A tyrosine in a loop of the target, a RelE/ParE family toxin from an Enterobacterales type II toxin-antitoxin system, draws contacts from two light-chain loops of the starting antibody Fv.

Target: MFELLYHPEAAEEVEDLPGALRGKMARLLDQLEQRGNGLRYPLTRPVRDSLFELRASGSDIARTLFVFQKGKRIYILRCFVKKGDKTPPPEIELALKRLEDMTHG

Starting Fv: VH: QVQLVQSGAEVKKPGASVKVSCKASGYTFRTSSINWVRQAPGQGLEWMGWIIPIFGNADYAQKVQGRVTMTADTSTSTAYMDLRSLRSDDTAVYYCARMGGVEHEAALDVWGQGTTVTVSS VL: DIVMTQTPLSLSVTPGQPASISCKSSQSLLFDDGTTSLYWYLQKPGQPPQLLIYEASNRVSGVPDRFSGSGSGTDFTLKISRVEAEDVGIYYCMQSANIPITFGQGTKVEIK

A model of the two together, with the target as the first chain:
């Protein structure tokens, strides 16, 4: 079982997802907590740098960006609703900034 | 300007260990995974594993699990791959590669020049 | 693990003629947002692999337009419209939809 470490703003972003997407994302986050790196395609994928993406699909698509750490810990860094087919560079940059905030203070 | 520069060729006997270095420049090393890929003579590419430098955590391919340790030193922007209990079928060129720049997604988009490791009795 | 299967394993091509390389994955590489974690590499003799095509169909900057990638799901193709001497080497497809990352066996392209 893995420990999910939320950036405070990422936690709020998950809570603020619209109805059905919020429920789907919560179930995926539960699966990620239980299985960690055992949760695989199509529910997770590597994106770039060290980031992974957790995917909740419906009429819109919600994404959660996360990173694995030692000791069965996972940093949850950004959650958003995506309109395009790629995770936009600003979303990646924000996730990496939040990772720095959580690891250096 | 993104560059990965590896240590030089090694010749080893069976049972020994080898440690290959991969020095990165021109990008943010600490938050980008470094992958290790090897290629035996006349053979295809085989992924060995990867490391996340900021945390020092790694995942290894099952074939080398238990014999390999991947580490990173963020102060020198250098990744290391240590392969132990060498066998003759570990003879290969060993590459480091980073995962994805801004536009290349989860590709291995920049590769080191390769390090030849020869294991012979 | 996702198995990547390339055909043919070897091509001998008359200069200026087309070449086509197939790559098949053991499971779909298509995500529900339309993205595909399929990549093509060329390894020229004595060199490390170099990325040619990302996300199945996008040429890396500087790659000649005679190279094109296509396909989706499990079936992918790399085409070279007119093979030149500098195109000699081994071509690999790669998936990064799952860890472990896996490659096709390689297709050696030679000039006849």
């Amino acid at each position: 079982m893995f420990e999910l470490l939320y950036h405070p703003e990422a936690a709020e972003e998950v809570e603020d997802l619209p109805g059905a997407l919020r429920g789907k994302m919560a179930r995926l986050l539960d699966q990620l907590e239980q299985r960690g790196n055992g949760l695989r395609y199509p529910l997770t994928r590597p994106v770039r740098d060290s980031l992974f993406e957790l995917r909740a699909s419906g009429s819109d698509i919600a994404r959660t960006l996360f990173v694995f750490q030692k000791g069965k810990r996972i940093y949850i860094l950004r959650c958003f609703v995506k309109k395009g087919d790629k995770t936009p560079p600003p979303e990646i940059e924000l996730a990496l900034k939040r990772l720095e905030d959580m690891t250096h203070g | 300007q993104v560059q990965l520069v590896q240590s030089g060729a090694e010749v080893k006997k069976p049972g020994a260990s080898v440690k290959v270095s991969c020095k990165a420049s021109g990008y943010t090393f600490r938050t980008s995974s470094i992958n290790w890929v090897r290629q035996a003579p006349g053979q295809g590419l085989e992924w060995m594993g990867w490391i996340i430098p900021i945390f020092g955590n790694a995942d290894y391919a099952q074939k080398v699990q238990g014999r390999v340790t991947m580490t990173a030193d963020t102060s020198t922007s250098t990744a290391y791959m240590d392969l132990r209990s060498l066998r003759s079928d570990d003879t290969a060129v060993y590459y480091c590669a980073r995962m994805g720049g801004v536009e290349h997604e989860a590709a291995l988009d920049v590769w080191g020049q390769g390090t030849t490791v020869t294991v012979s009795s | 693990d996702i198995v990547m299967t390339q055909t043919p394993l070897s091509l001998s091509v008359t200069p200026g003629q087309p070449a086509s390389i197939s790559c098949k994955s053991s499971q779909s590489l298509l995500f529900d947002d339309g993205t595909t974690s399929l990549y093509w590499y060329l390894q020229k003799p004595g060199q490390p692999p170099q990325l040619l095509i990302y996300e199945a169909s996008n040429r890396v900057s500087g790659v000649p337009d005679r190279f094109s990638g296509s396909g989706s799901g499990t079936d992918f193709t790399l085409k070279i419209s007119r093979v030149e001497a500098e195109d000699v080497g081994i071509y690999y497809c790669m998936q990064s939809a799952n860890i472990p990352i896996t490659f096709g066996q390689g297709t050696k392209v030679e000039i006849k």

All structures and binding effects here are computed, not measured, and may be mistaken. Binder residues carry HC (heavy chain) or LC (light chain), and unprefixed residues are the target's. Numbering is sequential along each chain.

Trial 1. The HC G56 backbone hydrogen-bonds to K70, while LC D33 forms salt bridges with R45, R55, R63 and K82. Do HC G56W and LC D33Y favour binding or disfavour it?

Result: They strongly disfavour predicted binding, and no reliable pose emerges. Removing an acid from a basic cluster is a plausible cause, though the bulky tryptophan may contribute.

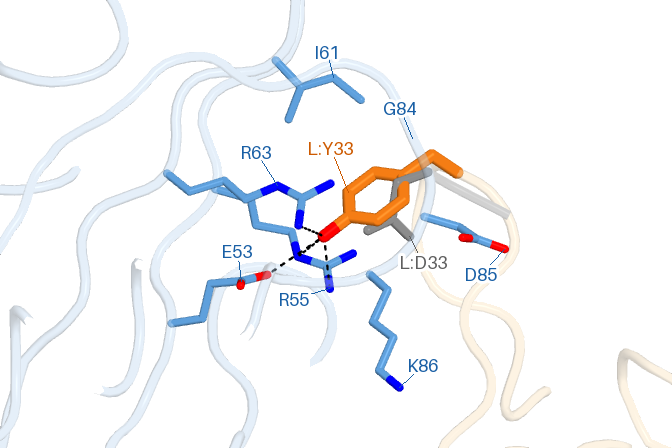
LC D33Y near R55 and R63, with the old side chain gray, the new one orange and target residues blue. Here and below, any dashes link polar atoms that lie close in one sampled model; the text goes by what most predictions agree on, which may be fewer bonds.

Trial 2. HC S33 hydrogen-bonds to the D49 backbone, HC I52 touches S50 and V67, and HC F55 lies against V67, F68, Q69, Y75, L99 and T103. Are HC S33H, HC I52S and HC F55Y an upgrade?

Result: No, a large predicted downgrade, with no dependable pose. Added polarity may suit this largely hydrophobic patch poorly.

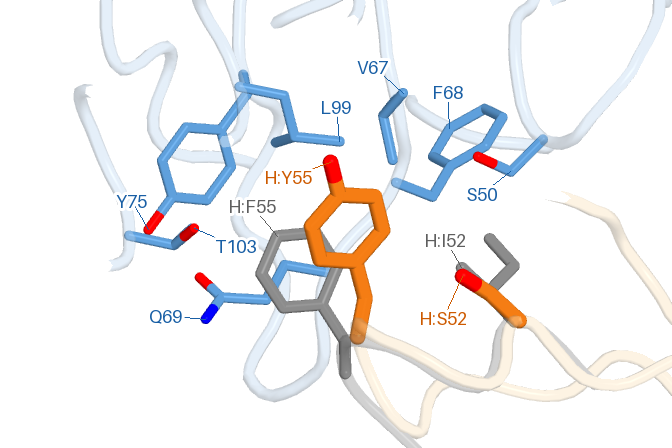
HC F55Y and HC I52S, laid onto the earlier pose, near S50, V67 and Y75.

Trial 3. HC G56 bonds to K70, LC F31 rests on Y41, R45 and R55, and LC S96 grazes P46. Are HC G56D, LC F31Y and LC S96L worth making?

Result: Probably, yes. A large binding gain is predicted, and all three join the best design so far. HC D56 keeps the backbone bond, LC Y31 meets Y41, P42 and R45, and LC L96 still only grazes P46. An acid near K70 may help, but no mutation can be credited alone.

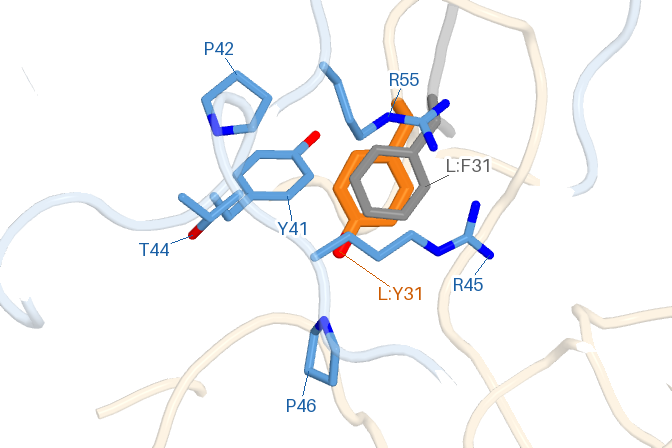
LC F31Y beside Y41, P42 and R45.

Trial 4. HC R30 pairs with E100 and contacts H104, HC G100 skims R48 and D49, and the LC L30 backbone bonds to Y41. Do HC R30Y, HC G100R and LC L30M make the binder less effective?

Result: Yes, far less effective in prediction, with no trustworthy pose. Losing a salt bridge and placing positive charge near R48 could both hurt.

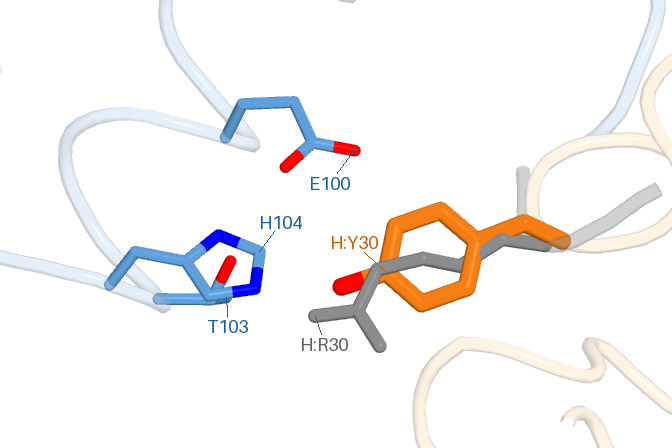
HC R30Y near E100, T103 and H104.

Trial 5. HC M99 lies against D49, and their backbones hydrogen-bond. Does HC M99H favour binding or disfavour it?

Result: Neither, the prediction suggests, so methionine stays. Histidine loses the packing but keeps the backbone bond, which may be what matters here.

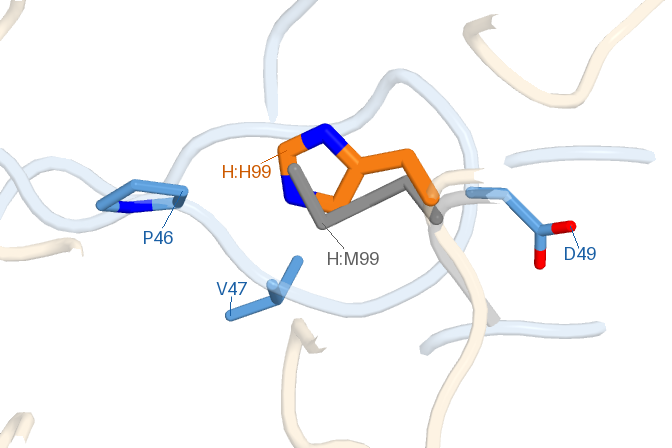
HC M99H beside P46, V47 and D49.

Trial 6. HC G100 skims R48 and D49, LC D33 pairs with R55 and R63, and LC E55 pairs with R45. Are HC G100Y, LC D33N and LC E55W an upgrade?

Result: No, a steep predicted downgrade. The tyrosine meets R48 and D49 and the tryptophan D85 and K86, while the asparagine merely brushes D85. New packing apparently cannot replace the lost salt bridges.

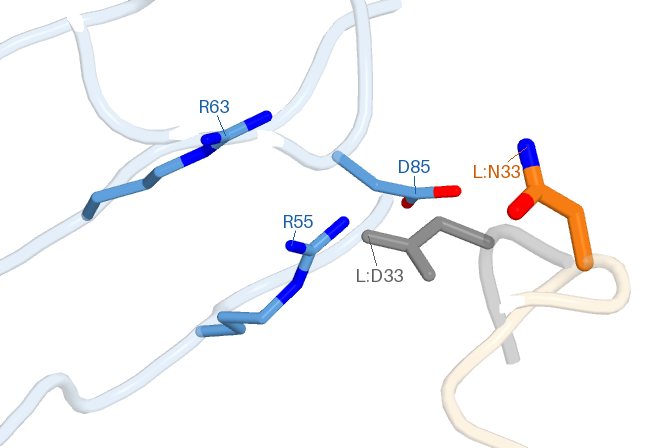
LC D33N near R55, R63 and D85.

Trial 7. HC T31 hydrogen-bonds to S50 through its backbone. Is HC T31Y worth making?

Result: Probably not; binding is predicted to fall. Tyrosine keeps those bonds, reaches the target's L96 and L99, and hydrogen-bonds to E100. However, packing on D49 and T103 is lost elsewhere, suggesting that the ring displaces its neighbours.

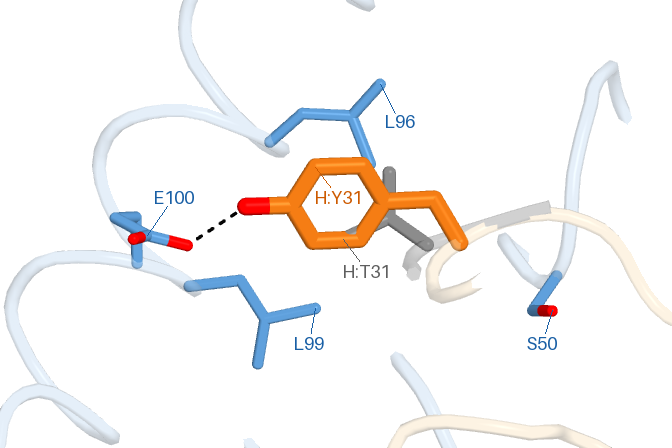
HC T31Y with the target's S50, L96, L99 and E100.

Trial 8. HC I54 sits against L99 and T103, and HC D59 just reaches N37. Do HC I54H and HC D59N make the binder less effective?

Result: Yes, predicted binding drops sharply. Histidine retains L99 and hydrogen-bonds to T103, and the asparagine stays marginal. HC W50 loses its packing on F52, as does HC F55 on F68, so the loop may sit less snugly.

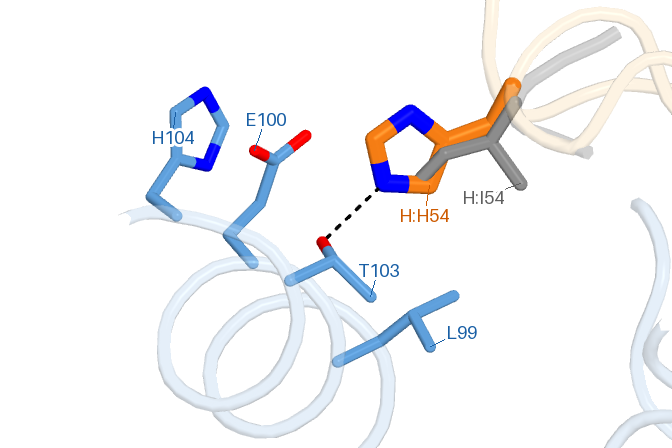
HC I54H beside L99 and T103.

Trial 9. HC F55 covers the patch around V67, Y75 and L99. Does HC F55R favour binding or disfavour it?

Result: It heavily disfavours modelled binding, leaving no reliable pose. This lone mutation suggests that the patch needs a nonpolar ring, which a flexible, charged chain cannot imitate.

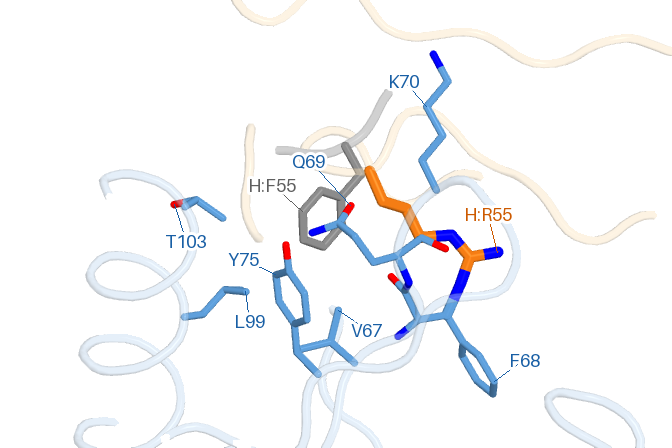
HC F55R among V67, F68, Y75 and L99.

Trial 10. The LC L30 backbone bonds to Y41, and LC L96 grazes P46. Are LC L30I and LC L96W an upgrade?

Result: No, a predicted downgrade. The Y41 bond survives and tryptophan settles against P46, while packing on V47 and D85 is lost elsewhere. These mixed changes do not clearly explain the decline.

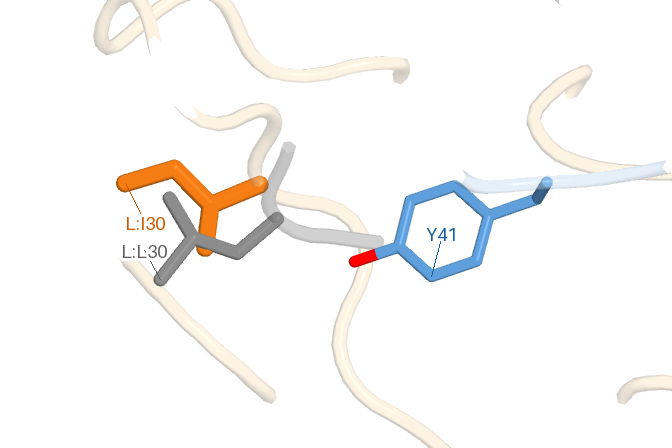
LC L30I beside Y41.

Trial 11. HC A106 rests on P46 and V47, LC D33 pairs with R55 and R63, and LC N98 touches R40 and bonds to the Y41 backbone. Are HC A106G, LC D33E and LC N98Q worth making?

Result: Probably not; a large binding loss is expected. Glycine makes only glancing contact, glutamate loses the salt bridges, and glutamine touches Y41 without the hydrogen bond. Side-chain length may matter even when charge is preserved.

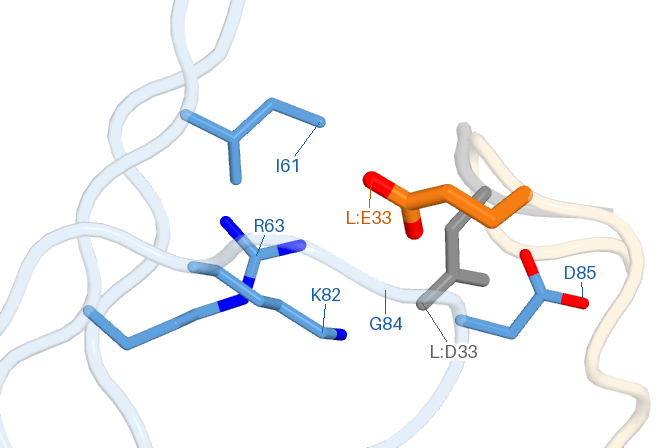
LC D33E near I61, K82 and D85, with the old binder laid onto the new pose.

Trial 12. HC H104 leans on I92, and LC L96 grazes P46. Do HC H104Y and LC L96Y make the binder less effective?

Result: Yes, much less effective by prediction, with no dependable pose. Both aromatic replacements for LC L96 accompany losses, hinting at limited room, though neither is tested alone.

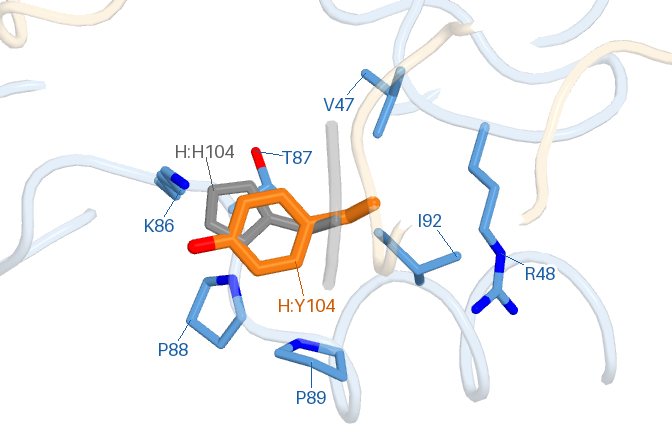
HC H104Y near P88, P89 and I92.

Trial 13. HC W50 lies against F52, while LC T35 hydrogen-bonds to R45 and touches D85. Do HC W50Y and LC T35I favour binding or disfavour it?

Result: They favour predicted binding, and both enter the best design so far. Tyrosine only brushes F52 and F68, and isoleucine rests against R45 and D85. Packing along arginine's hydrocarbon stem may repay the lost hydrogen bond, but either mutation could be responsible.

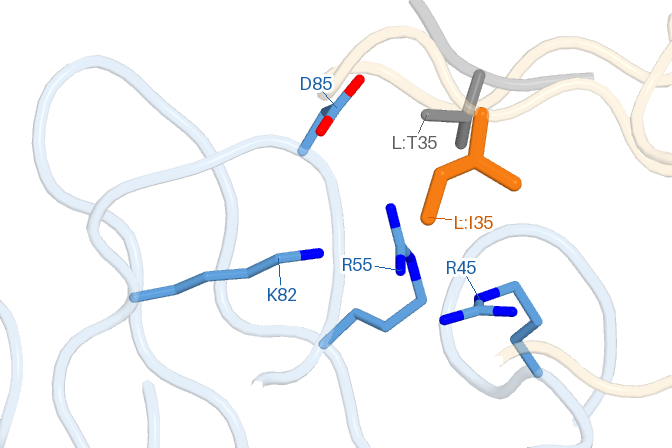
LC T35I beside R45 and D85.

Trial 14. HC R30 bonds to E100 and T103, HC I54 covers L99 and T103, and LC S28 hydrogen-bonds to Y41. Are HC R30P, HC I54S and LC S28L an upgrade?

Result: No, a major predicted downgrade. Leucine bonds to Y41 through its backbone, but proline and serine make no lasting contact. Loosening the hold on the target's last helix probably contributes.

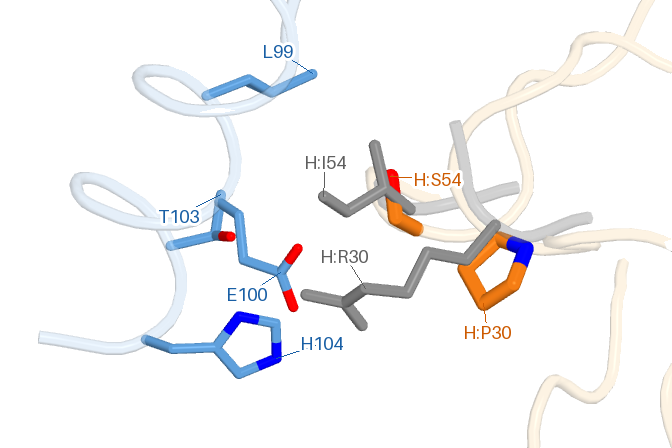
HC I54S and HC R30P near L99, E100 and T103.

Trial 15. HC D56 now holds K70 by both a backbone bond and a salt bridge, and HC G100 skims R48. Are HC D56N and HC G100E worth making?

Result: Probably not; computed binding falls steeply. Asparagine keeps only the backbone bond. Glutamate pairs with R48 but sits near the acidic D49, so repulsion and the lost K70 bridge may outweigh that gain.

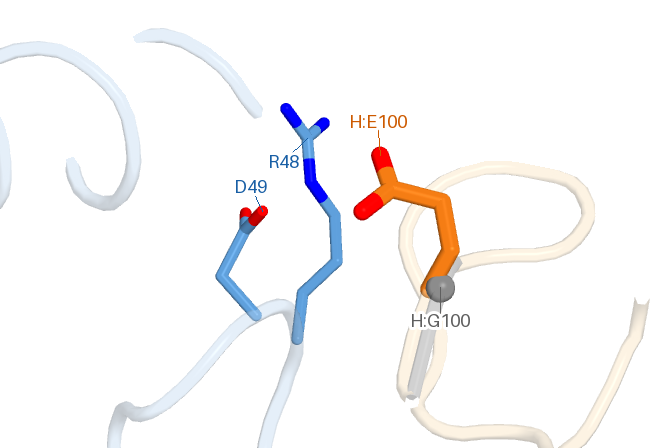
HC G100E beside R48 and D49.

Trial 16. HC S33 lightly contacts D49 and S50, and LC L96 grazes P46. Do HC S33A and LC L96V make the binder less effective?

Result: Yes, far less effective in prediction. Alanine makes backbone bonds to D49 and S50, and valine meets P46, while the third HC loop loses packing on P89 and V47. The contacts leave so large a loss unexplained.

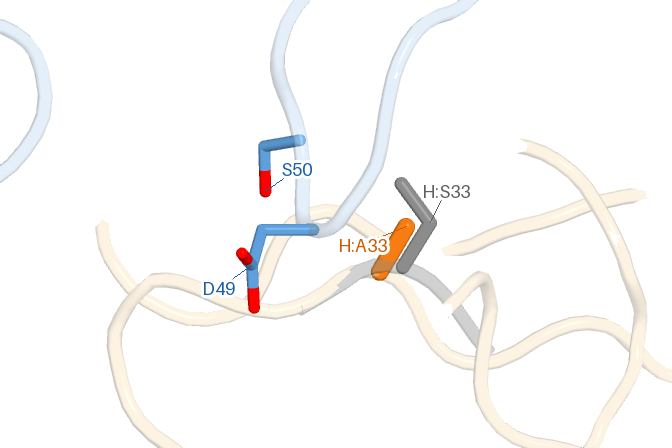
HC S33A beside D49 and S50.

Trial 17. HC P53 has no persistent contact with the target. Does HC P53V favour binding or disfavour it?

Result: It favours predicted binding and is kept. Valine also stays clear of the target, but HC T31 gains packing on L99 and E100, and HC I52 on F68. Releasing proline's backbone constraint may let nearby residues settle closer.

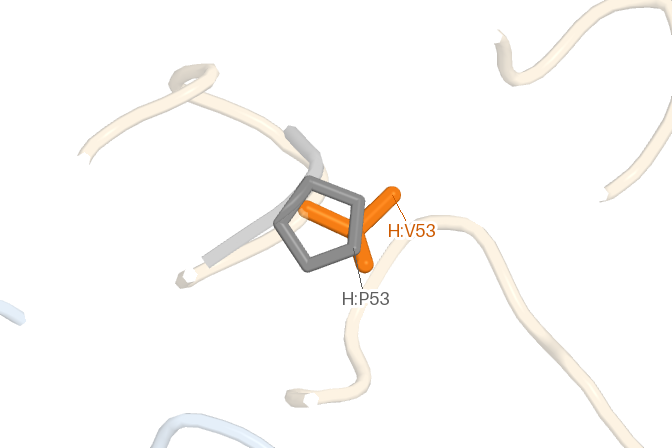
HC P53V, with no target residue close enough to draw.

The best design overall combines HC W50Y, HC P53V and HC G56D with LC F31Y, LC T35I and LC S96L. It is predicted to bind far better than the start, through a confidently modelled interface.

Final Fv: VH: QVQLVQSGAEVKKPGASVKVSCKASGYTFRTSSINWVRQAPGQGLEWMGYIIVIFDNADYAQKVQGRVTMTADTSTSTAYMDLRSLRSDDTAVYYCARMGGVEHEAALDVWGQGTTVTVSS VL: DIVMTQTPLSLSVTPGQPASISCKSSQSLLYDDGITSLYWYLQKPGQPPQLLIYEASNRVSGVPDRFSGSGSGTDFTLKISRVEAEDVGIYYCMQLANIPITFGQGTKVEIK

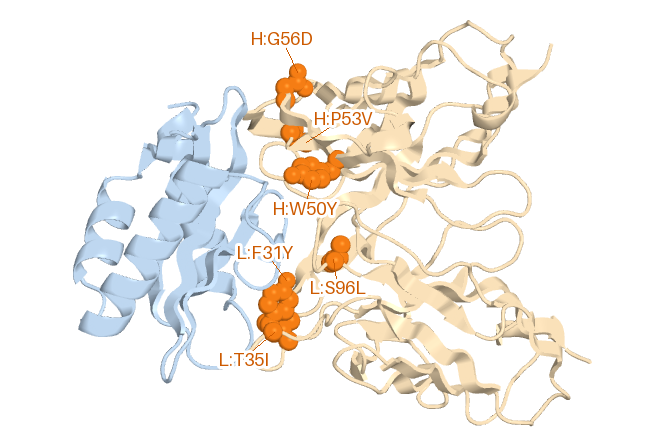
The final complex, with the target pale blue, the binder pale orange and the mutated side chains as orange spheres.

Against this target, the predictions favour nonpolar side chains at HC 52, 54 and 55, above all phenylalanine at HC 55, over the patch around V67, F68 and L99. They also favour valine over proline at HC 53, and aspartates at LC 33, facing R55 and R63, and at HC 56, near K70. Tyrosine at LC 31 and isoleucine at LC 35 cover R45, while hydrogen bonds involving the backbone secure Y41, D49 and S50.

The predictions argue against polar or charged replacements on the hydrophobic patch, neutralising or lengthening LC D33, enlarging HC T31 or HC G100, and replacing LC L96. Most of these preferences come from grouped mutations, so the firmest are those tested alone, at HC 31, 53 and 55.